Researcher: The starting design is a nanobody against a Parcubacteria protein containing the ATP synthase F1 delta/epsilon subunit N-terminal domain.

Target: MRVSIHSIQSTLFEGEAEKVIAATPLGQMTVLDHHMPLISRLNGPVVTLAQKNGAQSDIPLAGGFLEVRPGSRVVILAEV

Starting design: QWQLVESGGGLVQAGGSLRLSCTASGFTVSDVHAAWYRQTAGNEREWVAFIYITDSLNYAKSVKGRFTISRDNAKNTVYLQMNSLKPEDTAVYYCATWRLNRVRGRYDTYWGQGTPVTVSS

Modelled complex:
């Protein structure tokens, strides 16, 4: 799925990921390909991006919003 | 060119304290987010404490109230003060930071070599 992560100042990530793992006020959320559309608030400290090859990366944020859009697209607006 | 070097790990009895240090070179620690992670054998690294560029803090629930992250800009160093240590805190501790690669439009993550901590019961 296609993932973009932006702050007010810059793009923090643009690329593909197999999984997006984030903390929400209700607990941890995992977004996979073909997830239904939603909008959720995020808690820090990170969003974790997992690749098909098993690589993981953490993108720091203090909070924000996550939107799952049609066509397997995830957009994150990050507060830092 | 960006480097992180951890120190201060060792063997300590439960209930004891340690202070870990992470000294940076190639950049100024006040210009970046920094964090401590830890890793036990066979598991992924997990975050423990965060200090954001804004000086906001975040702690993992398992360490909140016992651990304190801080930085000393004059020494270009990030610290983790670990109090009331438990055997469950036994791990290799890593410091991490992020460099925004504006050409690629993504963060690159930088890790230190790790400093092992063993808490005996």
């Amino acid at each position: 799925m296609r993932v973009s992560i932006h702050s007010i100042q810059s793009t923090l990530f643009e690329g593909e990921a197999e999984k997006v793992i984030a903390a929400t006020p209700l607990g941890q959320m995992t977004v996979l390909d073909h997830h239904m559309p939603l909008i959720s608030r995020l808690n820090g400290p990170v969003v974790t991006l997992a690749q098909k090859n098993g690589a993981q990366s953490d993108i720091p944020l203090a909070g924000g919003f996550l939107e799952v859009r049609p066509g397997s697209r995830v957009v994150i607006l990050a507060e830092v | 060119q960006w480097q992180l070097v951890e120190s201060g790990g060792g063997l300590v009895q439960a209930g004891g304290s340690l202070r870990l240090s992470c000294t940076a070179s190639g950049f100024t620690v006040s210009d970046v987010h920094a964090a401590w992670y830890r890793q036990t054998a066979g598991n992924e690294r997990e975050w423990v404490a965060f200090i954001y560029i804004t000086d906001s803090l975040n702690y993992a629930k398992s360490v909140k109230g016992r651990f304190t992250i801080s930085r000393d800009n004059a020494k270009n160093t990030v610290y983790l003060q670990m109090n009331s240590l438990k055997p469950e805190d036994t791990a290799v501790y890593y410091c991490a930071t992020w460099r925004l690669n504006r050409v690629r439009g993504r963060y690159d993550t930088y890790w230190g070599q790790g400093t092992p901590v063993t808490v005996s019961s």

How does it sit, numbering each chain sequentially?

Modeller: The binder's W47, F50, Y52 and N58 gather around target P45. Its H33 and W98 rest on target P60, Y37 hydrogen-bonds to target D58, and CDR3 runs along the target strand from L12 to E14. All structures and outcomes here are model predictions, untested by experiment.

Researcher: What does Y to P at position 107 do?

Modeller: Predicted affinity falls sharply, and no reliable pose emerges. This CDR3 tyrosine pairs its backbone with target L12 and touches L12, I59 and P60. Proline lacks an amide hydrogen and restricts the backbone, which probably disrupts the pairing.

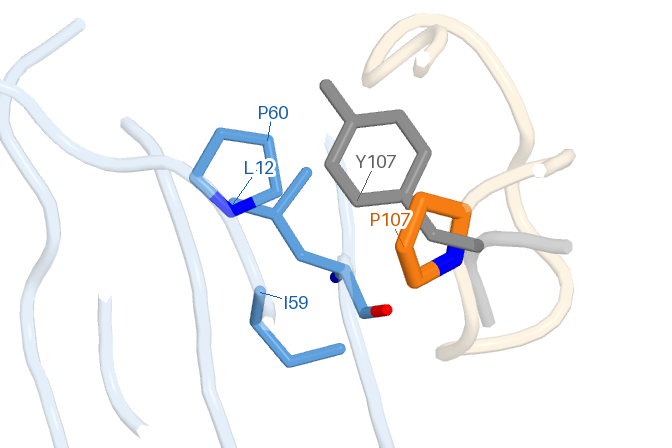
Y to P at position 107, overlaid on the earlier pose, with the old side chain gray, the new one orange and target L12, I59 and P60 blue. In every panel, a dashed line is a polar contact in that particular model; the text goes by what most predictions agree on, which may be fewer bonds.

Researcher: And Y to M at position 52, in CDR2?

Modeller: Predicted binding is much weaker. Tyrosine hydrogen-bonds to the backbone of target P45 and L61 and lies against both and A62. Methionine offers neither ring nor hydroxyl, and the mutant cannot be placed with confidence.

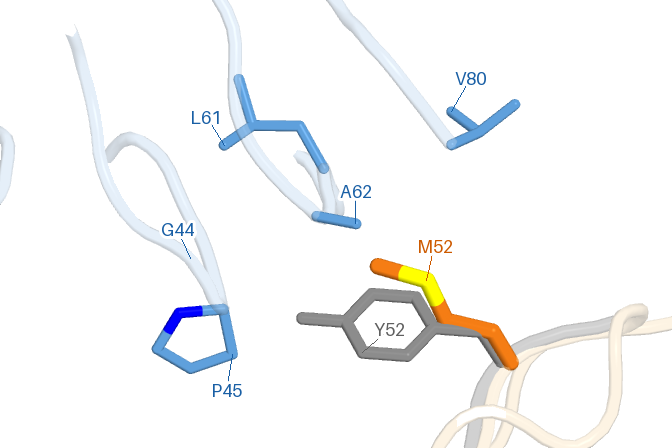
Y to M at position 52, overlaid on the earlier pose beside target P45, L61 and A62.

Researcher: What about W to P at position 98, in CDR3?

Modeller: Predicted affinity falls. Proline still touches target P60 but loses tryptophan's hydrogen bond to the D58 backbone. Binder Y37 also releases target D58, and binder N58 leaves P45. New contacts from binder Y52 and T54 apparently cannot compensate.

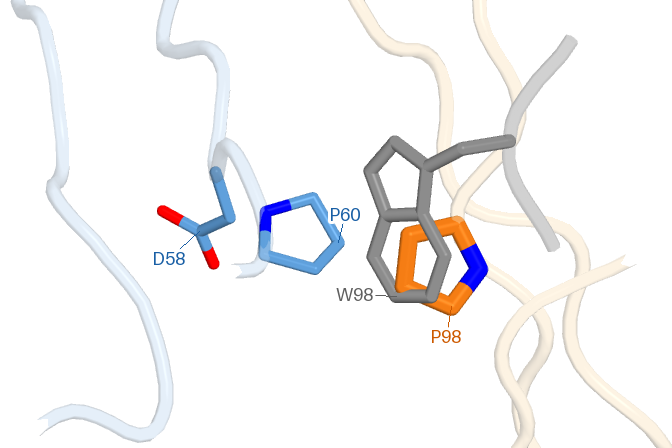
W to P at position 98, with target D58 and P60.

Researcher: How does Y to W at position 107 fare?

Modeller: It makes predicted binding far weaker. The backbone bond and packing with target L12 survive, while contact with I59 and P60 goes. The larger ring may fit poorly, though the contacts alone do not establish the cause.

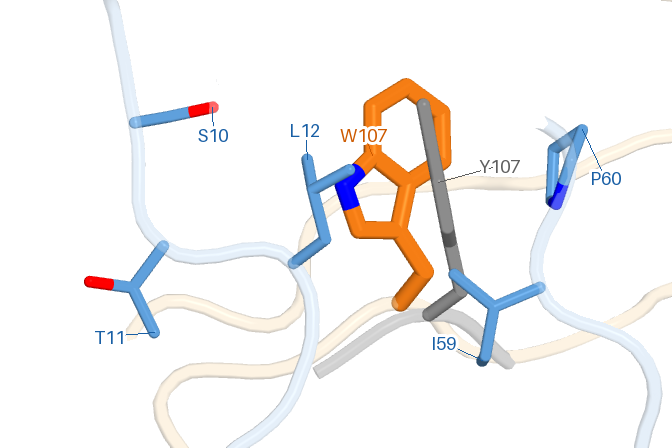
Y to W at position 107, with target L12, I59 and P60.

Researcher: And R to L at position 102, in CDR3?

Modeller: Predicted affinity is about the same, so the change is not kept. Arginine only grazes target S10 and leucine finds no lasting partner, suggesting that this side chain contributes little.

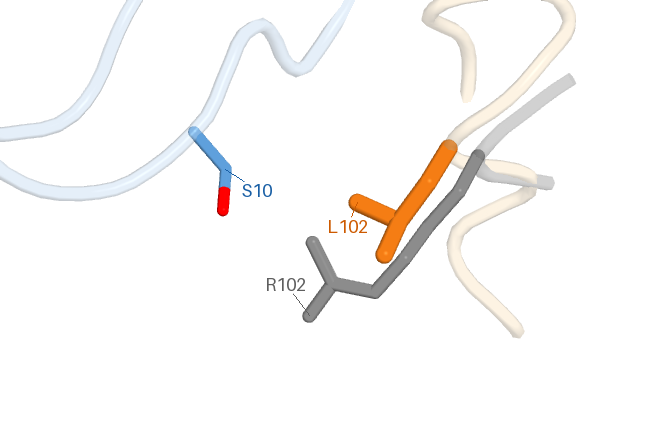
R to L at position 102, with target S10.

Researcher: What follows from F to E at position 50, in CDR2?

Modeller: A large fall in predicted affinity, with no dependable pose. Phenylalanine covers target P45, V46 and P60, and burying a charge against that nonpolar patch is likely costly.

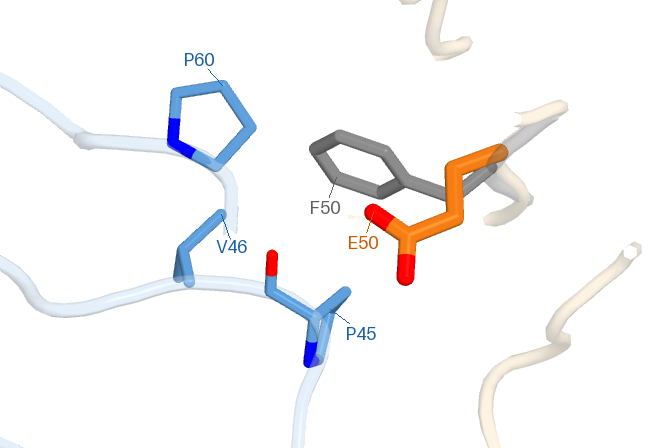
F to E at position 50, overlaid on the earlier pose beside target P45, V46 and P60.

Researcher: What about Y to V at position 52?

Modeller: Predicted binding is far weaker, and the placement is uncertain. Valine is probably too short to fill tyrosine's space, and its side chain cannot hydrogen-bond to the target backbone.

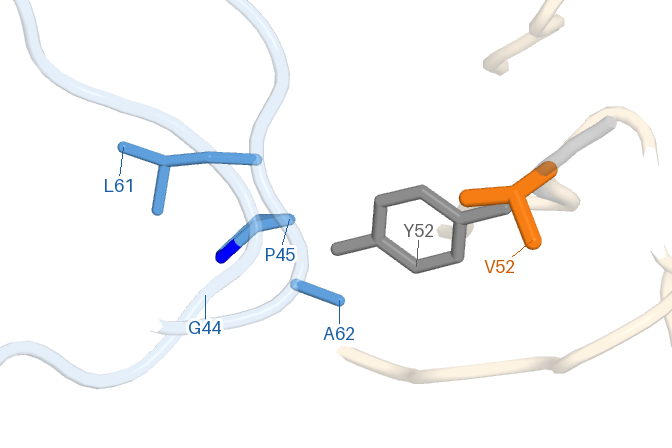
Y to V at position 52, overlaid on the earlier pose beside target P45, L61 and A62.

Researcher: And L to D at position 100, in CDR3?

Modeller: Predicted affinity falls. Leucine sits against target L12, whereas aspartate merely brushes S10 and T11, and binder R106 comes off target F13. Losing a hydrophobic pairing is a plausible cause.

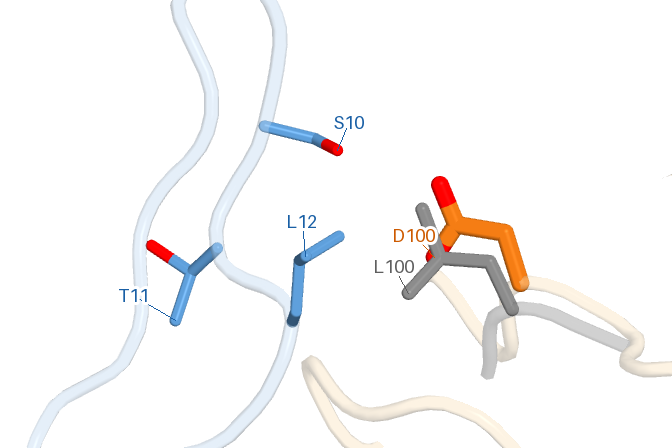
L to D at position 100, with target S10, T11 and L12.

Researcher: What does S to D at position 56 do?

Modeller: It leaves predicted binding essentially unchanged and is not carried forward. Neither residue at this CDR2 position steadily touches the target. Binder Y52 loses its hydrogen bond to target P45, at no evident cost.

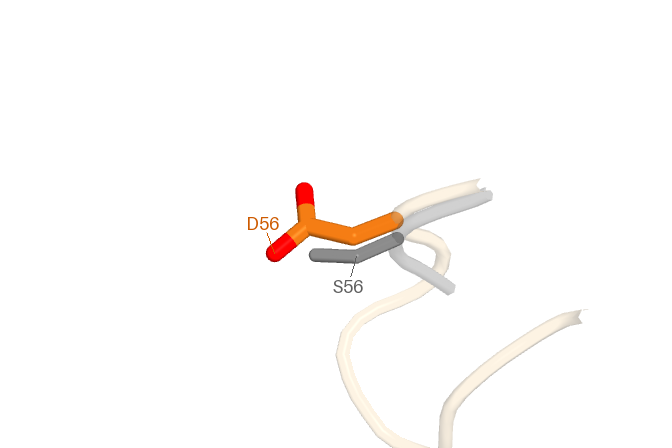
S to D at position 56, with no target residue near enough to show.

Researcher: How about F to V at position 50?

Modeller: Predicted affinity falls steeply, leaving no trustworthy pose. Valine is nonpolar, so hydrophobicity alone seems insufficient. Spanning target P45, V46 and P60 may take the breadth of a ring.

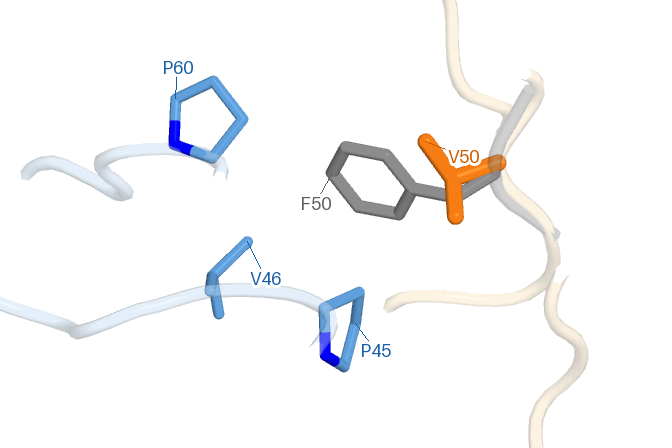
F to V at position 50, overlaid on the earlier pose beside target P45, V46 and P60.

Researcher: And L to R at position 100?

Modeller: Predicted binding is weaker. Arginine trades the packing against target L12 for a hydrogen bond to the T11 backbone, and binder Y37 stops resting on target D58. Both charges now do worse here, which points to the nonpolar contact as what matters.

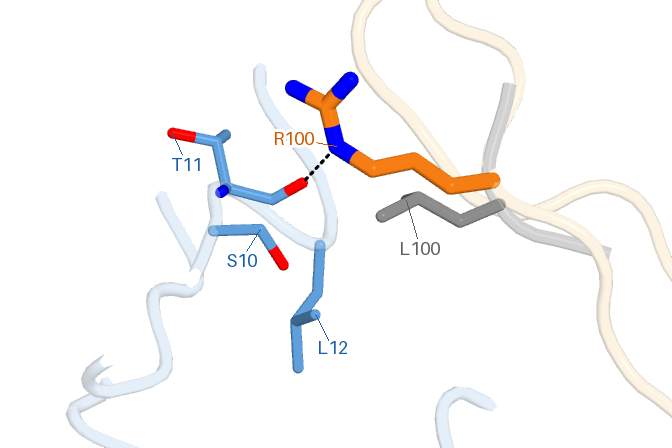
L to R at position 100, with target S10, T11 and L12.

Researcher: What happens with G to L at position 105, in CDR3?

Modeller: Predicted affinity holds roughly level, so the starting design remains the running best. Glycine's backbone bonds with target F13 and E14 give way to packing against T11, and binder Y107 loses its bond with target L12. Gains elsewhere, including binder H33 and T54 engaging target V80, may offset this.

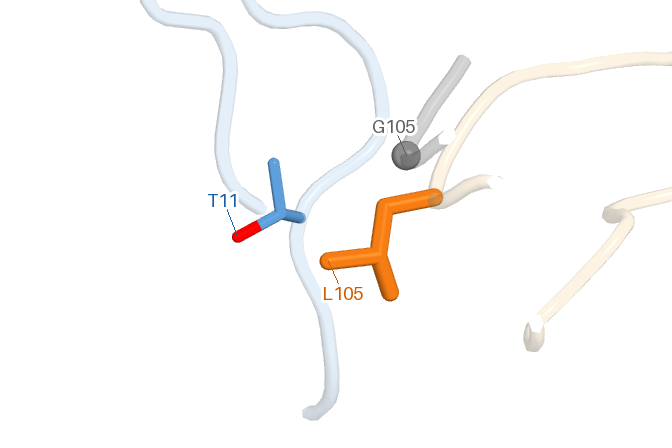
G to L at position 105, with target T11.

Researcher: And T to S at position 54, in CDR2?

Modeller: This mutant is predicted to bind more weakly. Both residues only skim target V80. Binder H33 gains contact with V80 while Y37 loses packing against target D58, but these shifts do not clearly explain the result.

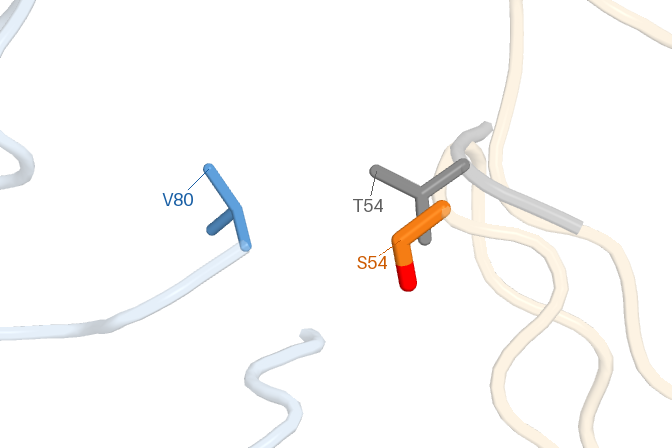
T to S at position 54, with target V80.

Researcher: What about Y to T at position 52?

Modeller: Predicted affinity falls a long way, with no convincing pose. Threonine keeps a hydroxyl, but presumably holds it too close to the binder to reach the backbone of target P45 and L61.

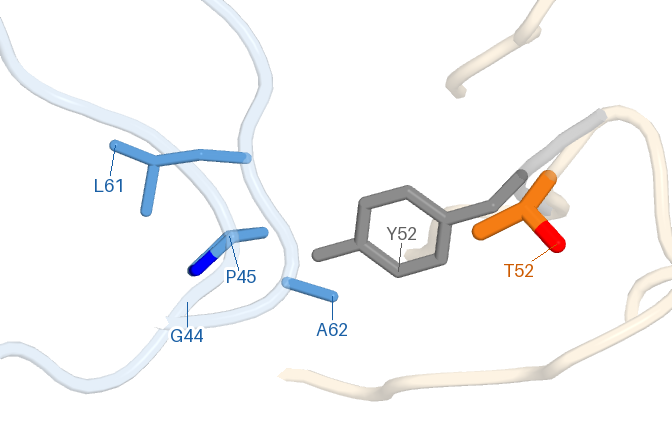
Y to T at position 52, overlaid on the earlier pose beside target P45, L61 and A62.

Researcher: How does R to I at position 106 fare?

Modeller: Predicted binding weakens. Isoleucine preserves this CDR3 position's packing against target F13 but cannot make arginine's hydrogen bond to the E14 backbone, which likely accounts for the loss.

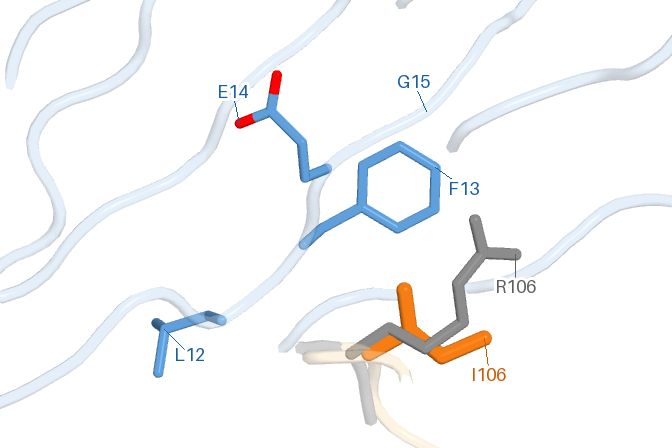
R to I at position 106, with target F13 and E14.

Researcher: And Y to K at position 52?

Modeller: Predicted binding is much weaker, and the pose is unresolved. Lysine has length and can donate hydrogen bonds, but a flexible, charged chain seems a poor substitute for a flat ring against target P45, L61 and A62.

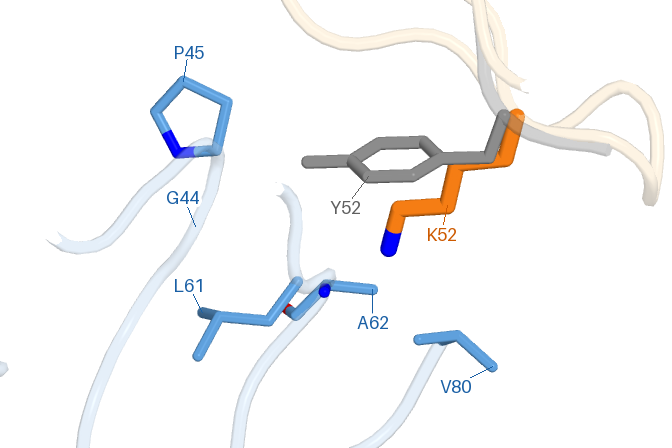
Y to K at position 52, overlaid on the earlier pose beside target P45, L61 and A62.

Researcher: What about G to R at position 105?

Modeller: Predicted affinity rises, and this mutant becomes the running best. Arginine keeps the backbone bond with target E14, loses the one with F13, and lies against T11 and E14. The added packing may help, as may a positive charge near glutamate. Binder H33 also meets target V80, though it does so in less favorable mutants too.

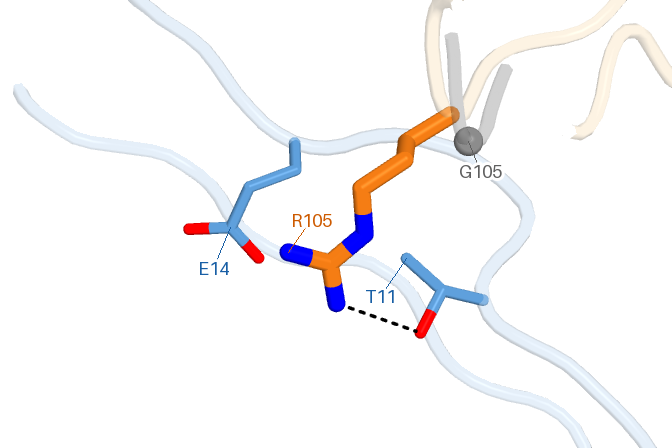
G to R at position 105, with target T11 and E14.

Researcher: With R105 in place, what does Y to M at position 107 do?

Modeller: Predicted binding is stronger, and the change is kept. Methionine retains the backbone bond and packing with target L12 while giving up I59 and P60. Tryptophan loses those same contacts, so they do not explain the difference. A slim, flexible side chain may settle more easily, although only the methionine mutant also carries R105.

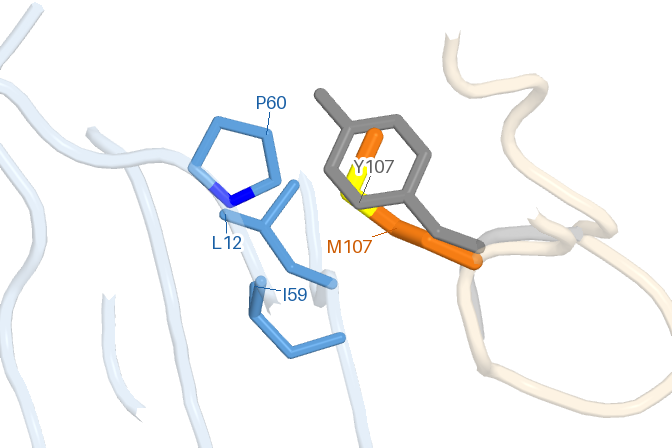
Y to M at position 107, with target L12, I59 and P60.

Researcher: Which design is best overall?

Modeller: The one combining G to R at position 105 with Y to M at position 107. Its predicted binding is far stronger than the starting design's, and its interface is modelled with confidence.

Final design: QWQLVESGGGLVQAGGSLRLSCTASGFTVSDVHAAWYRQTAGNEREWVAFIYITDSLNYAKSVKGRFTISRDNAKNTVYLQMNSLKPEDTAVYYCATWRLNRVRRRMDTYWGQGTPVTVSS

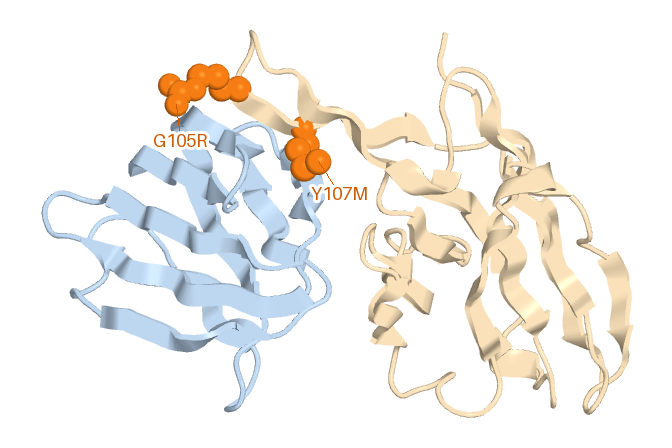
The final complex, with the target pale blue, the binder pale orange and the changed side chains, R105 and M107, as orange spheres.

Researcher: What does this target want from a binder?

Modeller: The predictions favor aromatic side chains over the patch around target P45 and P60: binder F50 for broad nonpolar cover, and Y52 and W98 for packing combined with hydrogen bonds to the target backbone. Along the target strand, they favor a CDR3 that pairs backbone to backbone, with nonpolar L100 and M107 against target L12, R105 against target E14, and R106 touching target F13 while bonding to the E14 backbone.

Binder positions 56 and 102 tolerate the changes tried, without benefit. The predictions argue against removing the rings at 50 and 52, proline at 98 or 107, tryptophan at 107, a charge at 100, serine at 54, and giving up the hydrogen-bonding side chain at 106.